Reading an antibody interface on an Acinetobacter Nudix protein

The surface this antibody Fv covers is a patch of strands and loops where acidic side chains sit among aromatic and aliphatic ones. It belongs to a Nudix hydrolase domain-containing protein from Acinetobacter. All structures and outcomes here are computed predictions, not measurements.

The target sequence: MSKQFQRDFGVYCCPHIFHKEKPVLVVVRDEDCDWQFLCGNDTDDECHYVGVGHLLDRDTSLEALVNLEKNTGAERDDIEQVWKYFDLA

The starting design: VH: QVQLVQSGAEVKKPGSSVKVSCKASGGSFRYSVFSWVRQAPGQGLEYLGWIKVYYGSTKYNEKFKGRVTITADKSTSTAYMELSSLRSEDTAVYYCARTFGLLGNDAGLAYWGQGTMVTVSS VL: DVVMTQSPLSLPVTLGQPASISCRSSQSLLDKYGVTLLYWFQQRPGQSPRRLIYKASNLDSGVPDRFSGSGSGTDFTLKISRVEAEDVGVYYCMQSVQLEPTFGQGTKLEIK

Binder residues carry H: for the heavy chain or L: for the light chain, and target residues have no prefix. Numbering is sequential along each chain.

If H:Phe100 to Leu goes into the binder, is the complex more or less stable? Less stable, by prediction, so the start remains the running best. This CDR-H3 ring rests against Leu88 and Ala89 at the end of the target chain. Leucine may cover that patch less well, though its placement is too uncertain to say.

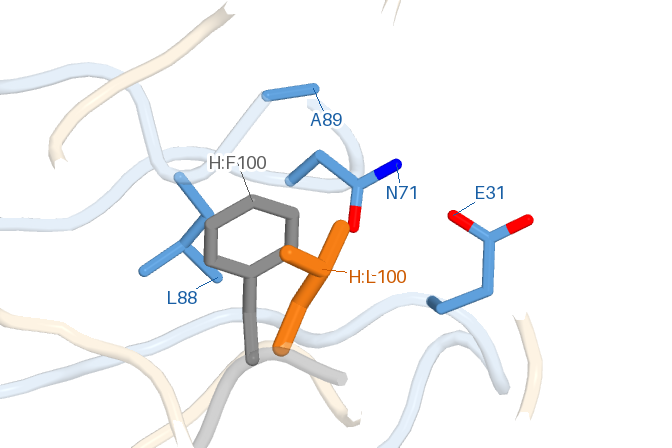
H:Phe100 to Leu near Glu31, Asn71, Leu88 and Ala89, with the old side chain gray, the new one orange and target residues blue. In every panel, a dashed line is a polar contact in that particular model; the text goes by what most predictions agree on, which may be fewer bonds.

Would skipping H:Gly108 to Arg mean missing a better binder? Yes, predicted binding improves, and this becomes the running best. Glycine makes no lasting contact from this CDR-H3 position, whereas arginine forms salt bridges with Asp30, Glu31 and Asp32. A long, positive side chain plausibly suits three consecutive acids. Elsewhere, L:Ser61 gains a hydrogen bond to Lys70.

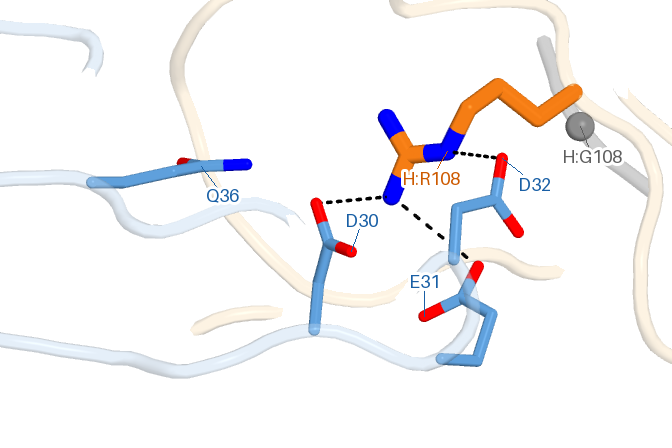
H:Gly108 to Arg beside Asp30, Glu31, Asp32 and Gln36.

Does pairing L:Tyr33 to Phe with L:Tyr54 to Phe improve on the running best? Yes, modelled binding improves, and both are carried forward. In CDR-L1, L:Phe33 gives up a hydrogen bond to the Cys47 backbone but still lies against Tyr12, Cys47 and Tyr49, and adds His48. The framework ring at L:54 stays against Asp32. The hydroxyls appear dispensable, although neither replacement can be credited alone.

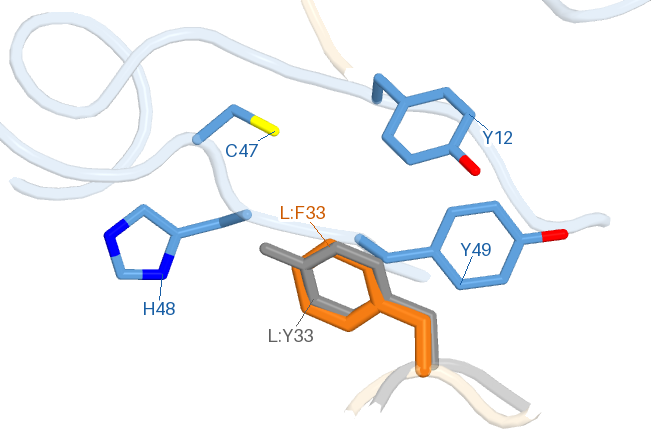
L:Tyr33 to Phe among Tyr12, Cys47, His48 and Tyr49.

Where does the variant with H:Thr99 to Lys and H:Gly104 to Val stand? Behind the running best in predicted binding. Both original CDR-H3 residues only graze the target. Lysine gains a salt bridge to Asp30, while valine finds no steady partner. Meanwhile H:Leu103 loses Cys13 and Cys14, and H:Arg108 loses its bridge to Glu31, which may outweigh the new charge pair.

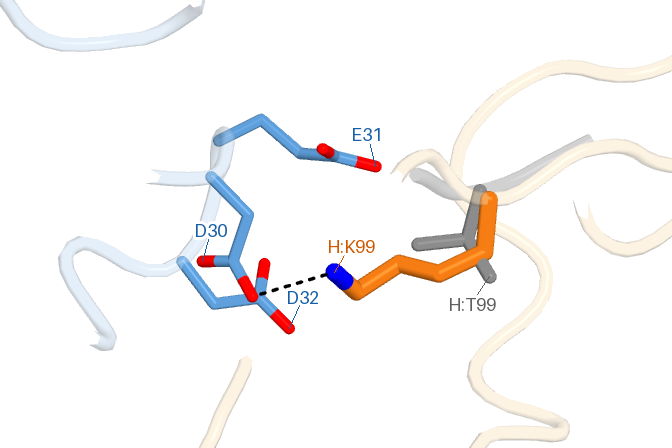
H:Thr99 to Lys near Asp30, Glu31 and Asp32.

With H:Tyr54 to Leu and H:Thr99 to Ser, does the complex gain or lose stability? It is predicted to gain, and both join the running best. In CDR-H2, leucine only brushes Gly40, where tyrosine rested, and serine is as marginal near Glu31 as threonine was. L:Asp60 also comes close to the similarly charged Asp32. These contacts do not explain the improvement.

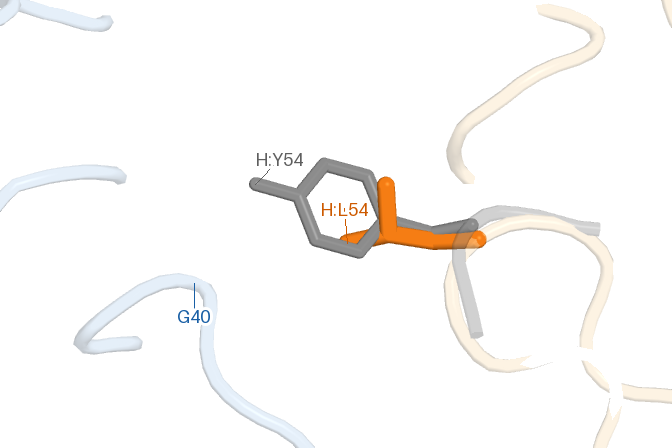
H:Tyr54 to Leu beside Gly40.

Would leaving H:Arg108 to Asn off the panel cost us a better binder? No, computed binding declines, and arginine stays. Asparagine hydrogen-bonds to Glu31 and Asp32, but the salt bridges disappear. A short, neutral amide seems an incomplete substitute for positive charge.

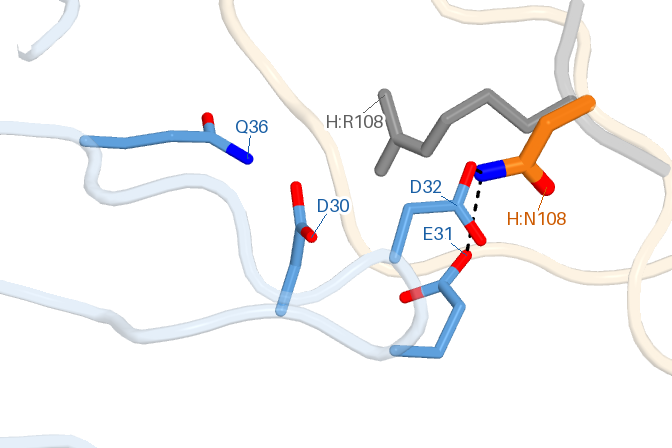
H:Arg108 to Asn with Asp30, Glu31, Asp32 and Gln36.

Compared with the running best, does H:Arg30 to Tyr improve binding? No, it is expected to weaken it. This CDR-H1 arginine forms a salt bridge with Glu75, and tyrosine makes no dependable contact in its place. Losing that charge pair is the likely cost.

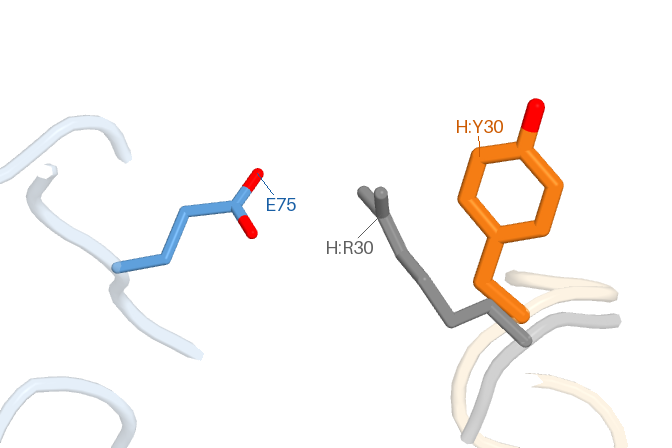
H:Arg30 to Tyr beside Glu75.

How does L:Phe33 to Gly rank against the running best? Far behind in modelled binding. The ring covers Tyr12, Cys47, His48 and Tyr49, while glycine scarcely reaches Tyr49. Removing the side chain probably leaves this largely aromatic patch uncovered, and may also loosen the loop.

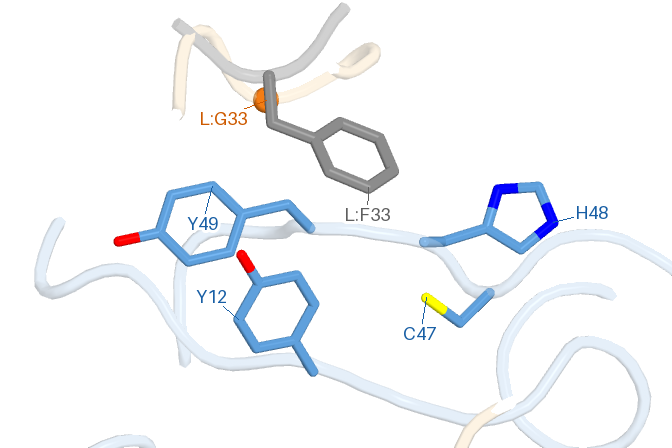
L:Phe33 to Gly among Tyr12, Cys47, His48 and Tyr49.

Would H:Ser28 to Ala make the complex more or less stable? More stable, by prediction, and it is carried forward. This CDR-H1 position keeps Phe86, stops leaning on Leu88, and shifts its backbone hydrogen bond from Leu88 to Asp87. H:Gly27 and H:Arg98 gain hydrogen bonds to the backbones of Ala89 and Leu88, respectively, and H:Phe100 reaches Asn71. Alanine may help by seating the loop better along the target's tail.

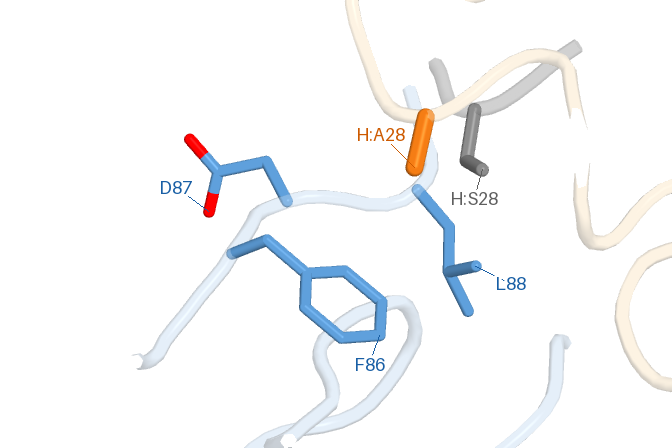
H:Ser28 to Ala alongside Phe86, Asp87 and Leu88.

Would passing over H:Gly101 to Arg with L:Phe54 to Tyr forfeit a better binder? No, predicted binding is about the same, so neither is kept. Where glycine skims Val28 and Gln36, the CDR-H3 arginine lies against Tyr12 and Gln36 and pairs with Asp34. Either ring at L:54 meets Asp32. Losses elsewhere, including the H:Arg108 bridge to Glu31 and the H:Ser57 hydrogen bond to Asp42, may cancel the gains.

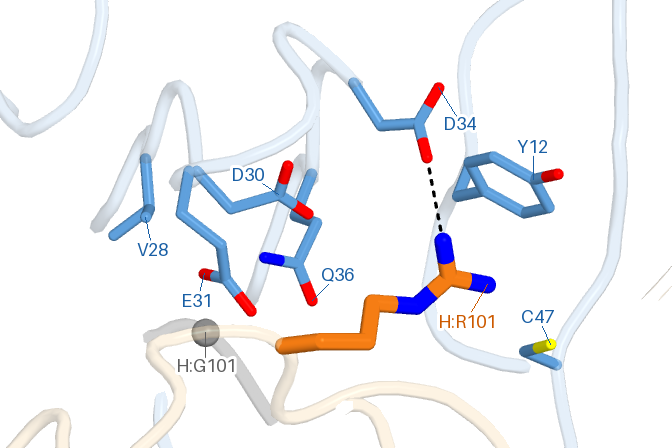
H:Gly101 to Arg with nearby Tyr12, Val28, Asp34 and Gln36.

Does combining H:Leu103 to Ser with H:Arg108 to Tyr strengthen binding? No, computed binding falls sharply. The CDR-H3 leucine nestles among Tyr12, Cys13, Cys14, Gln36, Leu38 and Cys47. Serine keeps only Tyr12, Cys47 and the backbone hydrogen bond to Gln36. Tyrosine touches Asp32 but cannot replace arginine's salt bridges. Both losses could matter, and this variant cannot separate them.

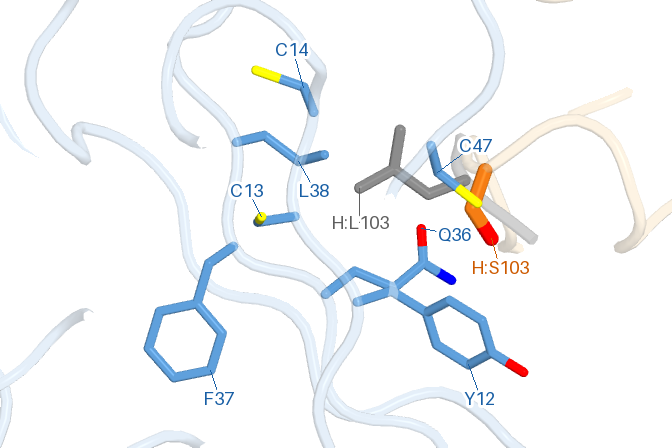
H:Leu103 to Ser among Tyr12, Cys13, Cys14, Gln36, Leu38 and Cys47.

Where do H:Phe100 to Ile and H:Leu103 to Gln together leave the design? Far behind the running best in predicted binding. Isoleucine retains most of the ring's partners, trading Ala89 for Glu31. Glutamine keeps Cys14, Leu38 and Cys47 but loses Tyr12, Cys13 and Gln36, including the backbone hydrogen bond. A polar amide may fit this mostly nonpolar site poorly, though isoleucine could share the blame.

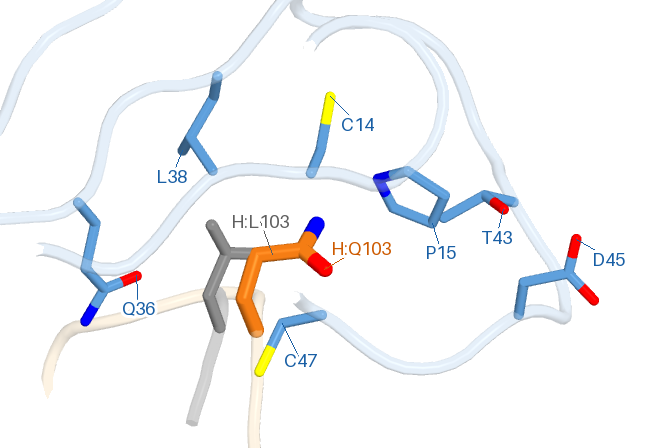
H:Leu103 to Gln near Cys14, Gln36, Leu38 and Cys47.

If H:Tyr55 to Leu and H:Gly104 to Val go in, does stability rise or fall? The modelled complex is much less stable. In CDR-H2, leucine keeps Asn41 and Asp42 and adds Thr43, while valine loses glycine's faint touch on Tyr12 and Cys47. Contacts along the target's tail also rearrange, but none of this clearly explains so large a drop. Both variants carrying H:Val104 fare worse, hinting that the loop prefers glycine, though valine is never tested alone.

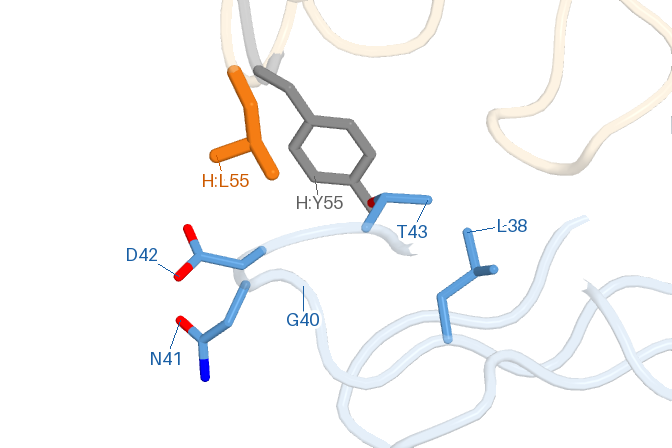
H:Tyr55 to Leu beside Gly40, Asn41, Asp42 and Thr43.

Would omitting H:Arg108 to Gly mean overlooking a better binder? No, predicted binding is far weaker. Glycine hardly reaches Glu31, and the salt bridges to Asp30, Glu31 and Asp32 vanish, along with the hydrogen bonds from H:Ser57 and H:Arg98. This single reversal supports the inference that the acidic stretch needs a positive partner.

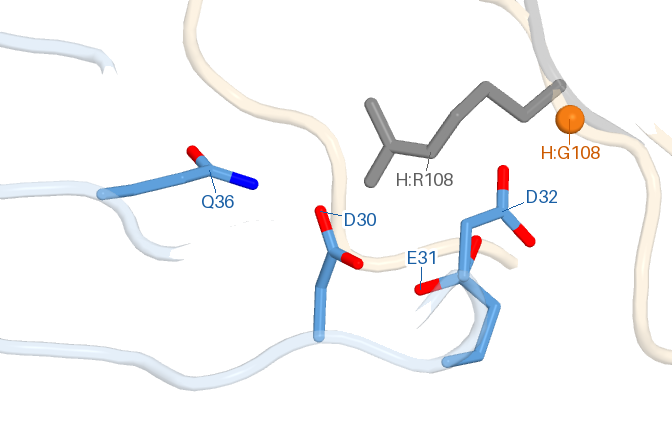
H:Arg108 to Gly near Asp30, Glu31, Asp32 and Gln36.

Does H:Tyr111 to Trp improve on the running best? No, computed binding declines. At the end of CDR-H3, tyrosine rests on Glu31 and hydrogen-bonds to Asn71, while tryptophan holds neither. The larger ring lacks the hydroxyl and may not fit the same space.

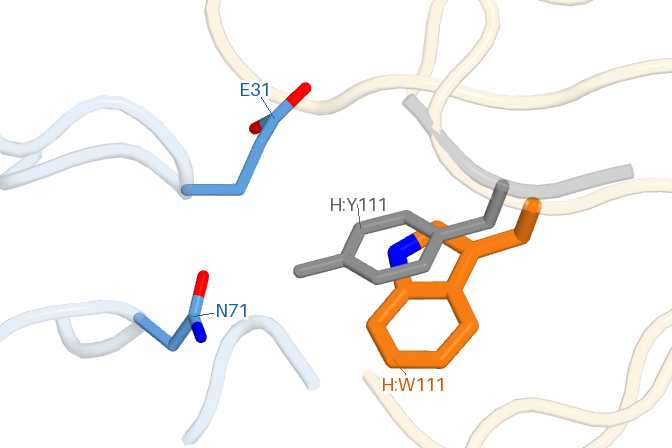
H:Tyr111 to Trp with Glu31 and Asn71.

The overall best design carries H:Ser28 to Ala, H:Tyr54 to Leu, H:Thr99 to Ser, H:Gly108 to Arg, L:Tyr33 to Phe and L:Tyr54 to Phe. Its predicted binding is far better than the start's, and its interface is modelled with confidence.

Its sequence: VH: QVQLVQSGAEVKKPGSSVKVSCKASGGAFRYSVFSWVRQAPGQGLEYLGWIKVLYGSTKYNEKFKGRVTITADKSTSTAYMELSSLRSEDTAVYYCARSFGLLGNDARLAYWGQGTMVTVSS VL: DVVMTQSPLSLPVTLGQPASISCRSSQSLLDKFGVTLLYWFQQRPGQSPRRLIFKASNLDSGVPDRFSGSGSGTDFTLKISRVEAEDVGVYYCMQSVQLEPTFGQGTKLEIK

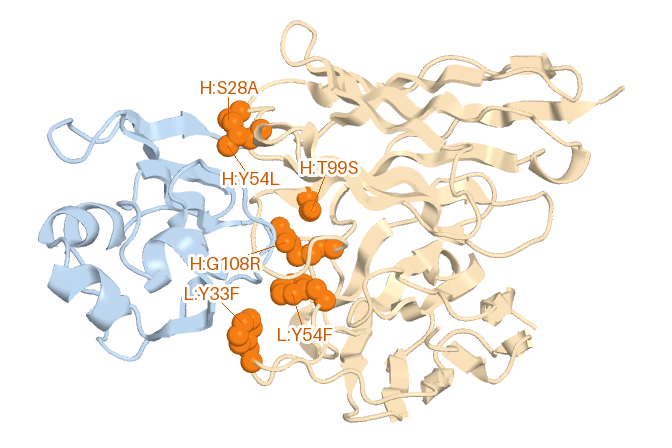
The whole final complex, with the target pale blue, the binder pale orange and side chains that differ from the start as orange spheres.

For this target, the predictions favor positive charge opposite particular acids: arginine at H:108 for Asp30 through Asp32, and at H:30 for Glu75. They favor phenylalanine at L:33 over the Tyr12 and Tyr49 patch, phenylalanine at H:100 against the tail, tyrosine at H:111 beside Asn71, and alanine at H:28, where the two backbones pair. On the less direct evidence of paired replacements, they also favor leucine at H:103 and glycine at H:104.

The predictions argue against neutralizing those arginines, stripping the L:33 ring, enlarging H:111 and, probably, making H:103 polar. Nor does extra positive charge help automatically: the variants adding it at H:99 or H:101 gain salt bridges, lose other contacts and come out no better.